# Redesigning a nanobody against the exodeoxyribonuclease VII small subunit

The target was the exodeoxyribonuclease VII small subunit from Candidatus Saccharibacteria.

Target sequence: MSKEHKTINEQMAQLQELVGWFEGDDFEIEQALDKYAEAEKLARDIQVQLTEYKNQITVLKKRFDQTDL

Starting nanobody, numbered sequentially along the chain: QVKLEESGGGSVQTGGSLRLTCAASGRLPSSSIVGWFRQAPGKEREFVSGISLKNGATGYADSVKGRFTISRDNAKNTVDLQMNSLKPEDTAIYYCAAIPIVVIDGIRVPSMYWGQGTQVTVSS

Modelled complex:
């Protein structure tokens, strides 16, 4: 139930919900600033995780290539 | 890509009025929020006013309520801030900001864009 249980897919769903709020009909300007901050933080966390996976894939590819030695 | 340009800044005496205009060089999505922030010397940038391009809802900081009015012109793609009853404490660089939904790496996110700022100086 903490952030440690959230996958990239779960975080993406939360981000899409926030984006949907911006595109919906029920908002206030002060809520929009808070929602933006929440969405920015969530997008940054997703990007960090995606970068980490890309790096892991790169390391695995290098190990795979080195086994041909 | 959205570029924002502020205009209408200048110097006025206490009690005077100025009208700031923020022009967007790209089309802003209808879900965009456009607002004004200001930064006085030695202080942090603070929210002044904002408007939703979707439903026209507006918001104001308490320090400017009743004196400032935000409005939009969809045909000109501009957002204006009418500033009346100006005080020396309103002296600052005023920045236009916009929050459109953009696509980054296939992900739809709200993103904040800033103008370069325009100086407003209110003398005693």
């Amino acid at each position: 139930m903490s952030k440690e249980h959230k996958t990239i897919n779960e975080q993406m769903a939360q981000l899409q919900e926030l984006v949907g709020w911006f595109e919906g009909d029920d908002f206030e300007i002060e809520q929009a600033l808070d929602k933006y901050a929440e969405a920015e933080k969530l997008a940054r966390d997703i990007q960090v995780q995606l970068t980490e996976y890309k790096n892991q894939i790169t390391v695995l590819k290098k190990r795979f290539d080195q086994t041909d030695l | 890509q959205v570029k924002l340009e502020e205009s209408g800044g200048g110097s006025v005496q206490t009690g005077g009025s100025l009208r700031l205009t923020c022009a967007a060089s790209g089309r802003l999505p209808s879900s965009s929020i456009v607002g004004w922030f200001r930064q006085a010397p030695g202080k942090e940038r603070e929210f002044v006013s904002g408007i939703s391009l979707k439903n026209g809802a507006t918001g104001y900081a308490d320090s400017v309520k009743g004196r400032f009015t935000i409005s939009r012109d969809n045909a000109k793609n501009t957002v204006d801030l009418q500033m009346n009853s100006l005080k020396p404490e309103d002296t600052a660089i005023y920045y236009c900001a916009a929050i459109p939904i953009v696509v980054i790496d296939g992900i739809r996110v709200p993103s904040m864009y800033w103008g370069q700022g325009t100086q407003v100086t209110v003398s005693s």

All structures and binding effects here were predicted from computer models of the interface, not measured.

## 1. S52R and V103T

With S52R and V103T, the binder's predicted affinity rose. In CDR2, Ser52 had simply rested against target Phe27. Arg52 kept that contact and hydrogen-bonded to the target backbone at Phe22, Glu23 and Gly24, where a helix gives way to a loop.

Helix ends expose carbonyl oxygens that suit arginine, which probably outweighed binder Lys54 losing its salt bridge to target Asp25. CDR3 position 103 made no steady contact either way. This variant became the current lead.

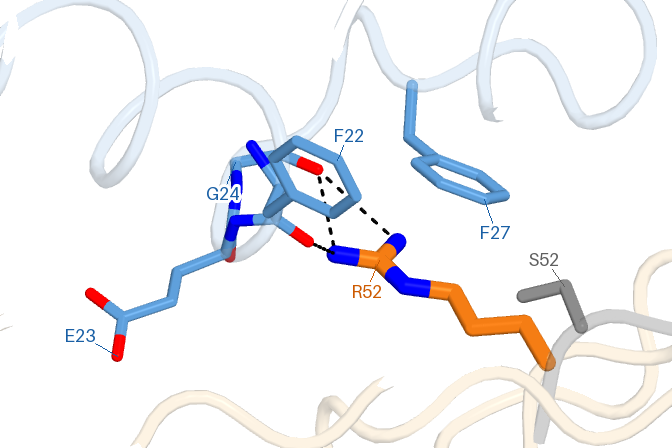
S52R beside target Phe22, Glu23, Gly24 and Phe27, with the old side chain gray, the new one orange and target residues blue. These views use one predicted model apiece and draw its polar contacts as dashes; the discussion ignores those that don't recur across predictions.

## 2. I99L and R108K

Once I99L and R108K were made, the predicted interaction was severely undermined. In CDR3, Ile99 had packed against target Tyr36, and Arg108 had formed a salt bridge with target Glu23. Both replacements were conservative, yet no reliable binding pose emerged, leaving the cause unclear. Neither was kept.

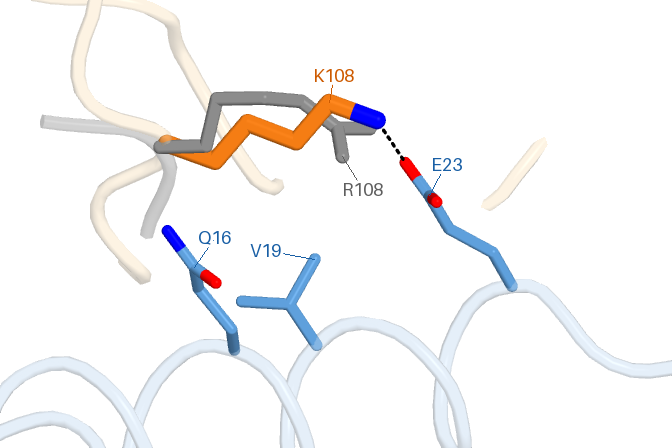
R108K with target Gln16, Val19 and Glu23.

## 3. R52Y and P110E

Bearing R52Y and P110E, the binder was predicted to bind far less strongly, and the variant was dropped. The model could not place it with confidence. Tyrosine could hardly reproduce Arg52's backbone hydrogen bonds, while glutamate put a charge where CDR3's Pro110 had nestled against target Phe22, Tyr36 and Ala39. Either could have been responsible.

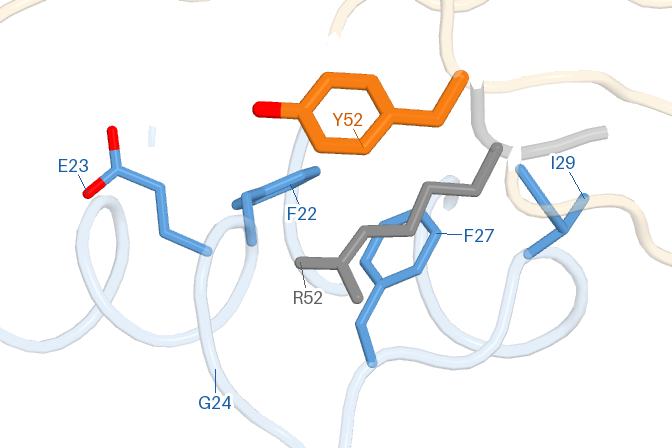
R52Y with target Phe22, Glu23, Gly24, Phe27 and Ile29.

## 4. S31R and I101V

The prediction for S31R with I101V was reduced binding. In CDR1, Arg31 added a backbone hydrogen bond to target Glu23, which serine had only leaned on. In CDR3, the shorter Val101 kept target Val19 and touched Glu23, but lost Phe22. That missing hydrophobic contact may have cost more than the new bond supplied. The current lead stood.

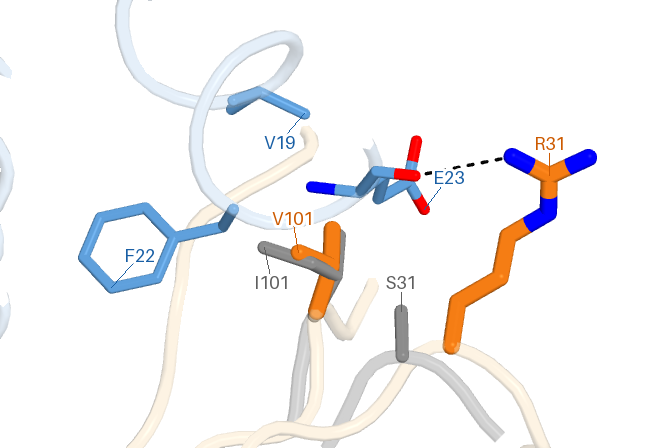
I101V and S31R with target Val19, Phe22 and Glu23.

## 5. G50A and G59Y

With G50A and G59Y, predicted affinity stayed about where it was. Both CDR2 glycines had only grazed the target. Ala50 now packed against target Ile29, and Tyr59 against Phe27 and Ile29, but binder Ile33 lost its own contact with Ile29. The added bulk seemed to redistribute the packing without improving it, and was not retained.

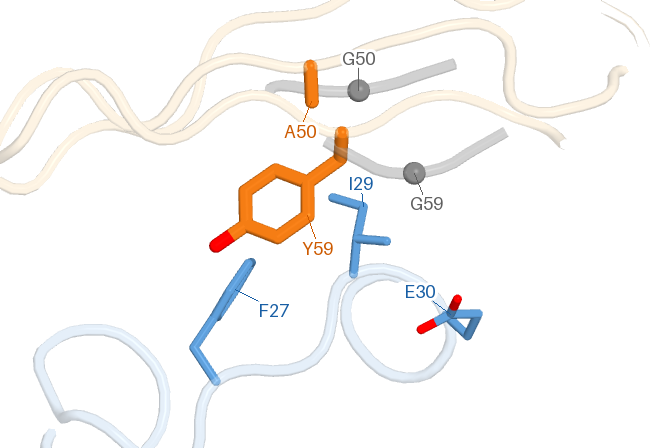
G59Y and G50A with target Phe27, Ile29 and Glu30.

## 6. R108K and V109I

Once R108K and V109I were introduced, the modelled interaction weakened. Lys108 preserved the salt bridge to target Glu23, and its neighbor Ile109 met target Leu15 just as valine had. The contacts therefore did not explain the decline, though this was another setback involving Lys108. The current lead was unchanged.

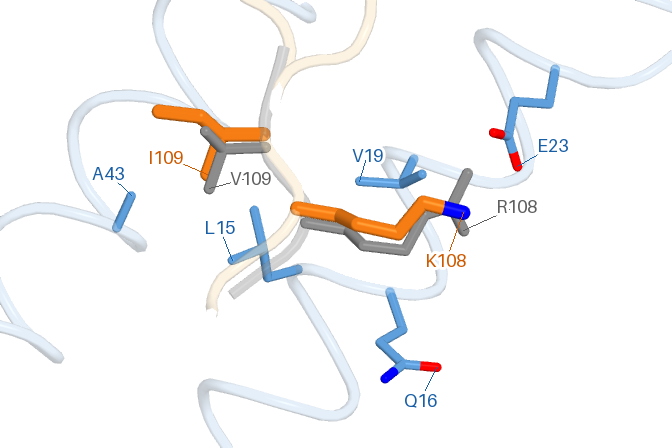
R108K and V109I with target Leu15, Gln16, Val19, Glu23 and Ala43.

## 7. S31K and R52L

Carrying S31K and R52L, the binder was expected to bind much more weakly, so both were discarded. No convincing pose was found. Leucine's side chain cannot donate the hydrogen bonds Arg52 had made to the target backbone, a plausible cause, although swapping Ser31 for lysine beside target Glu23 may also have mattered.

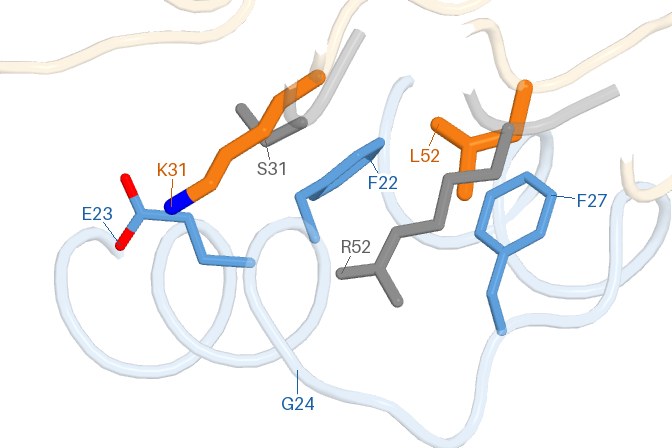
R52L and S31K with target Phe22, Glu23, Gly24 and Phe27.

## 8. R52K and G59R

R52K with G59R made little difference to predicted binding. Lys52 still lay against target Phe27 and bonded to the backbone of Phe22 and Gly24, though no longer Glu23. Arg59 added a bond to the backbone of target Phe27. Another long, positive side chain thus appeared workable at 52, possibly with help from Arg59. The current lead stayed.

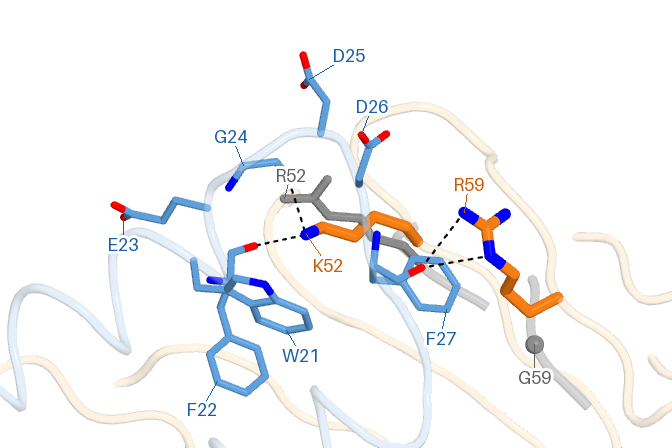
R52K and G59R beside the target stretch from Trp21 to Phe27.

## 9. I33W and I51R

With I33W and I51R, computed affinity fell. CDR1's Ile33 had sat against target Phe22, Phe27 and Ile29, and the much larger tryptophan lost Phe22. In CDR2, Ile51 had brushed target Ile29, whereas arginine found no steady partner. An oversized ring or a charge at a normally inward-facing position could explain the result. Both replacements were set aside.

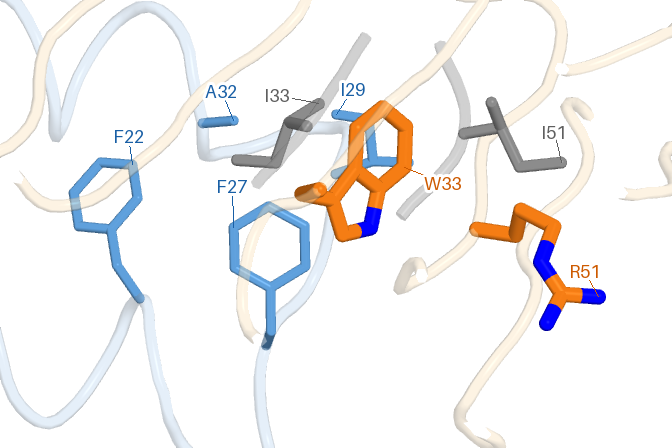
I33W and I51R with target Phe22, Phe27, Ile29 and Ala32.

## 10. I104F and R108P

Once I104F and R108P were made, the predicted interaction deteriorated sharply, with no dependable pose. CDR3's Ile104 had only skimmed target Gln47. Proline at 108 removed the charge that paired with target Glu23 and would restrict the loop's backbone, making it the likelier culprit. The variant went no further.

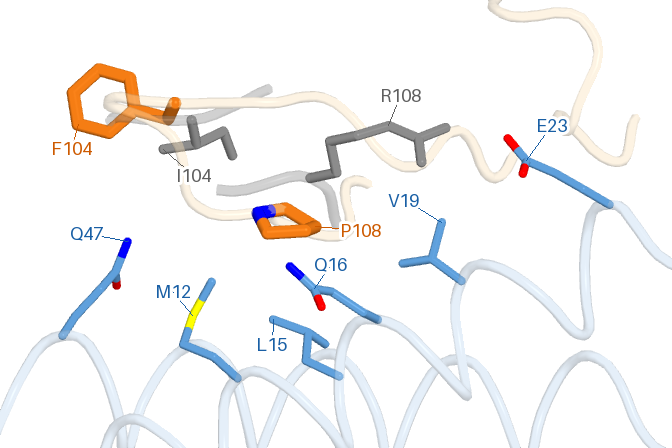
R108P and I104F with target Met12, Leu15, Gln16, Val19, Glu23 and Gln47.

## 11. S31I and I107Y

Bearing S31I and I107Y, the binder was predicted to hold the target less tightly. Ile31 touched target Glu23 as serine had, and CDR3's Tyr107 took over isoleucine's contact with target Met12. The larger side chains gained no new partners, but the contacts gave no clear reason for the loss. Neither was adopted.

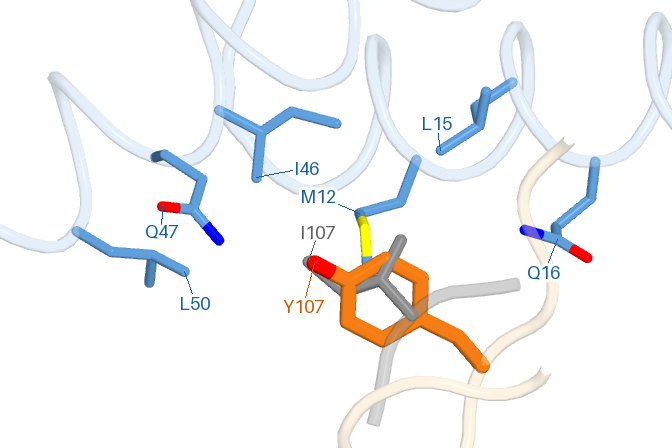
I107Y with target Met12, Leu15, Gln16, Ile46, Gln47 and Leu50.

## 12. I33V and R52I

The predicted effect of I33V with R52I was a large reduction in binding, and the current lead remained. The binder had no trustworthy pose. Valine trimmed the side chain facing target Phe22, Phe27 and Ile29, while isoleucine removed Arg52's hydrogen bonds. As with tyrosine and leucine, a bulky, uncharged residue at 52 was the natural suspect.

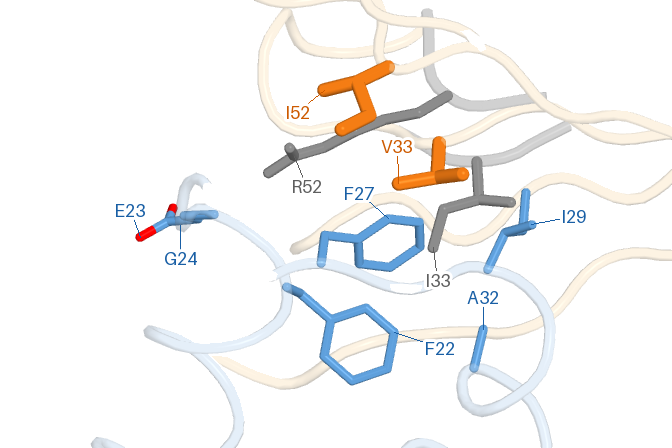
R52I and I33V with target Phe22, Glu23, Gly24, Phe27, Ile29 and Ala32.

## 13. P29S and V109Q

With P29S and V109Q, predicted affinity increased. Val109 had packed against target Leu15, and the longer glutamine reached Ala43 as well, apparently spanning two target helices. Binder Ile99 also picked up target Phe22. CDR1 position 29 had no steady contact before or after, though an indirect effect was possible. This variant became the current lead.

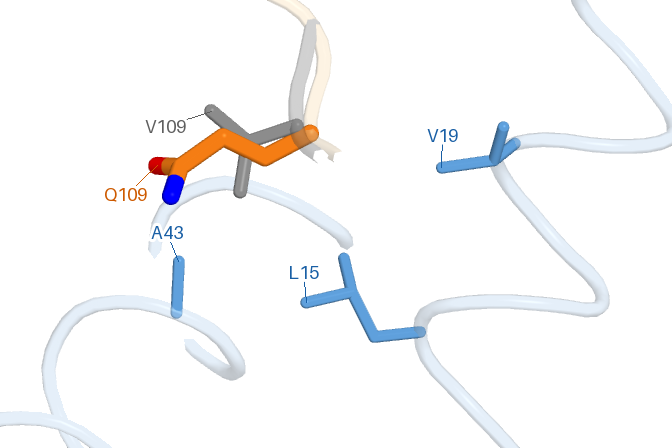
V109Q with target Leu15, Val19 and Ala43.

## 14. Q109N and S111K

Once Q109N and S111K were in place, the modelled interaction was greatly weakened. Asparagine, one carbon shorter than glutamine, lost both target Leu15 and Ala43, suggesting that reach mattered at 109. Nearby in CDR3, Lys111 merely grazed target Tyr36, as serine had. Binder Ile99 also lost target Phe22. The variant was rejected.

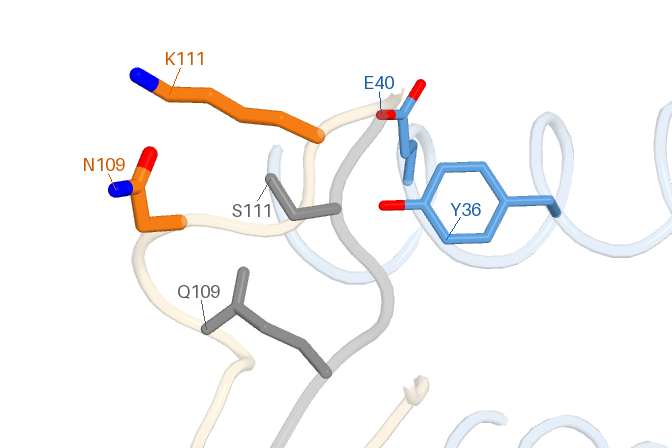
Q109N and S111K with target Tyr36 and Glu40, the old binder overlaid on the new pose.

## 15. G59S and I99T

With G59S and I99T on board, the binder was expected to bind far more weakly. Ser59 gained packing against target Ile29 and a hydrogen bond to Glu30, but Thr99 scarcely reached target Phe22, which isoleucine had packed against. A smaller, more polar residue probably served this aromatic patch poorly. The current lead held.

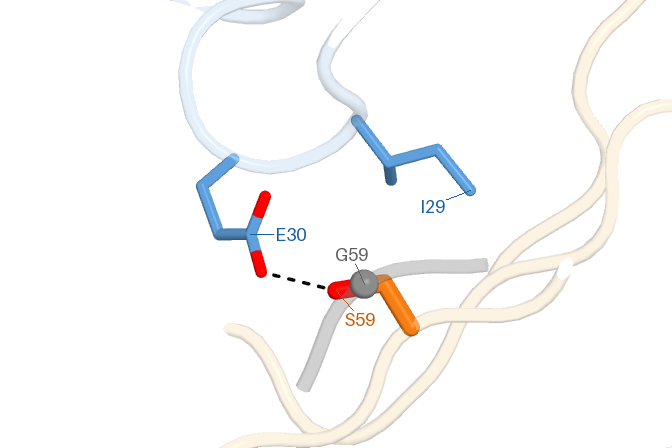
G59S with target Ile29 and Glu30.

## 16. Q109V and S111A

Q109V with S111A was predicted to reduce binding greatly and was not carried forward. Restoring valine kept target Leu15 but gave up Ala43, while Ala111 remained as marginal to target Tyr36 as serine. This again pointed to Gln109, although the contact change looked small for so large a drop.

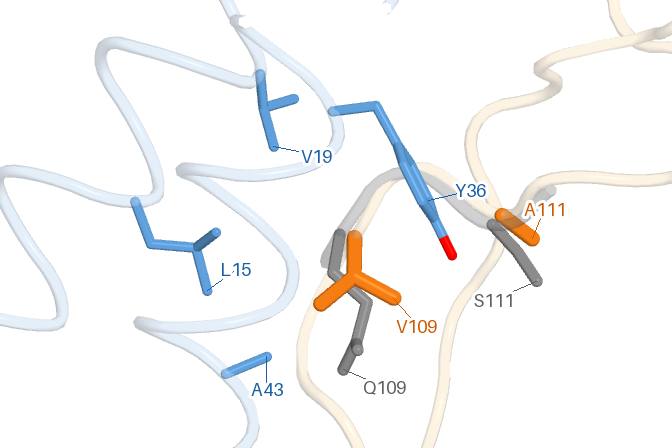
Q109V and S111A with target Leu15, Val19, Tyr36 and Ala43.

## 17. I33V and S111A

With I33V and S111A, computed affinity rose, making this the current lead. In the preceding lead, Ile33 had touched target Trp21, Phe22 and Ile29, whereas Val33 settled against Phe27 and Ile29. Ala111 still only brushed target Tyr36, but binder Ile99 regained that residue. Slightly smaller side chains may have let the loops seat better.

Neither replacement could take sole credit. Their success together did suggest that R52I and Q109V had driven the losses in variants 12 and 16.

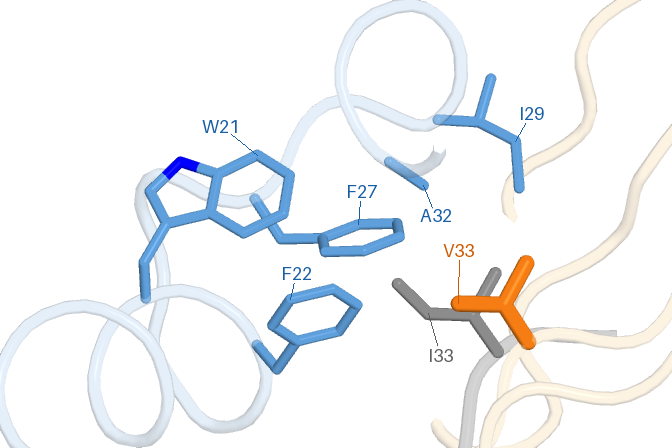
I33V with target Trp21, Phe22, Phe27, Ile29 and Ala32.

## 18. R52M and I101L

Once R52M and I101L were made, the predicted interaction was undermined. Flexible Met52 stayed against target Phe27 but lost the backbone bonds to Phe22 and Gly24. Leu101 kept target Val19 and Phe22 and added Glu23. With that packing intact, the missing hydrogen bonds were the likelier cause. The current lead was retained.

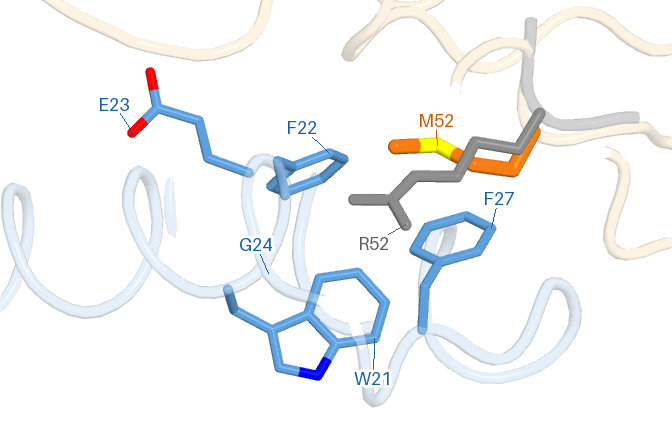
R52M with target Trp21, Phe22, Glu23, Gly24 and Phe27.

## 19. S31N and Q109M

Bearing S31N and Q109M, the binder was predicted to bind less strongly, and neither was kept. Asn31 maintained serine's contact with target Glu23. Met109 packed against target Leu15 and Ala43, whereas Gln109 in the current lead touched only Leu15. The contacts did not account for the decline, and reaching Ala43 was evidently no guarantee of improvement.

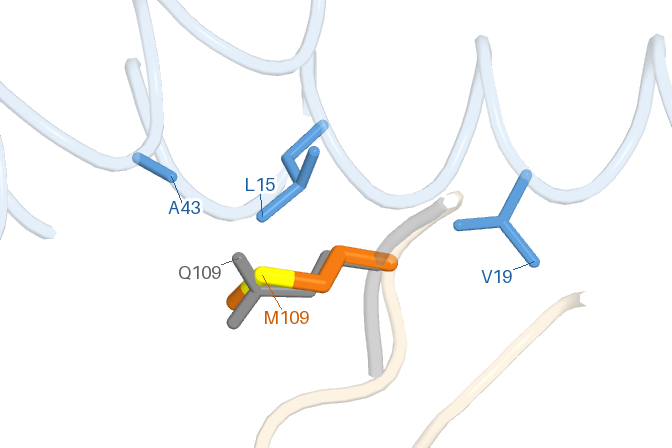
Q109M with target Leu15, Val19 and Ala43.

## The final design

Variant 17 was the best overall, carrying P29S, I33V, S52R, V103T, V109Q and S111A. Its interface was confidently modelled, and its predicted binding was far stronger than the starting nanobody's.

Final sequence: QVKLEESGGGSVQTGGSLRLTCAASGRLSSSSVVGWFRQAPGKEREFVSGIRLKNGATGYADSVKGRFTISRDNAKNTVDLQMNSLKPEDTAIYYCAAIPIVTIDGIRQPAMYWGQGTQVTVSS

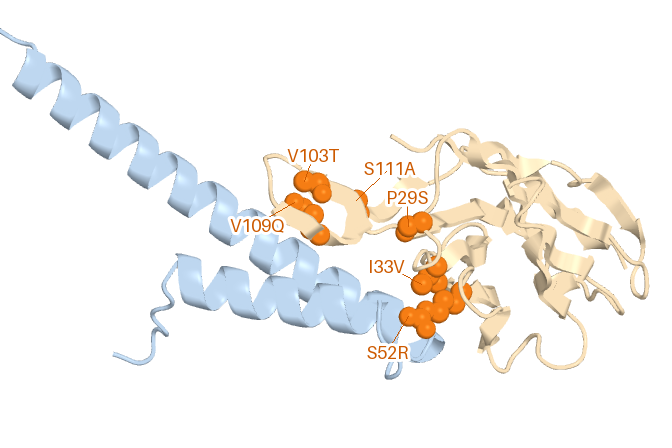
The whole final complex, with the target pale blue, the binder pale orange and side chains that differ from the start as orange spheres.

## What this target wants

The predictions favor compact hydrophobic side chains against the target's helices and the loop between them. Binder Ile99, Ile101, Pro110 and Met112 together covered target Val19, Phe22, Tyr36 and Ala39. Binder Val33 met target Phe27 and Ile29, Ile107 met Met12, and framework Phe37 met Leu33.

Around that core, they favor a long, positive hydrogen-bond donor at binder position 52, facing the backbone of target Phe22 and Gly24. Arginine served well, and lysine appeared tolerable. They also favor Arg108 paired with target Glu23, a small serine at 31, and glutamine at 109 against target Leu15, where shorter residues and methionine all accompanied weaker predicted binding.

They argue against hydrophobic or aromatic residues at 52, tryptophan at 33, a charge at 110, and even conservative changes to Ile99, Ile101 or Arg108. Extra contacts from positions 50 and 59 brought no evident gain. Since every variant paired its replacements, these preferences remain inferences about individual positions.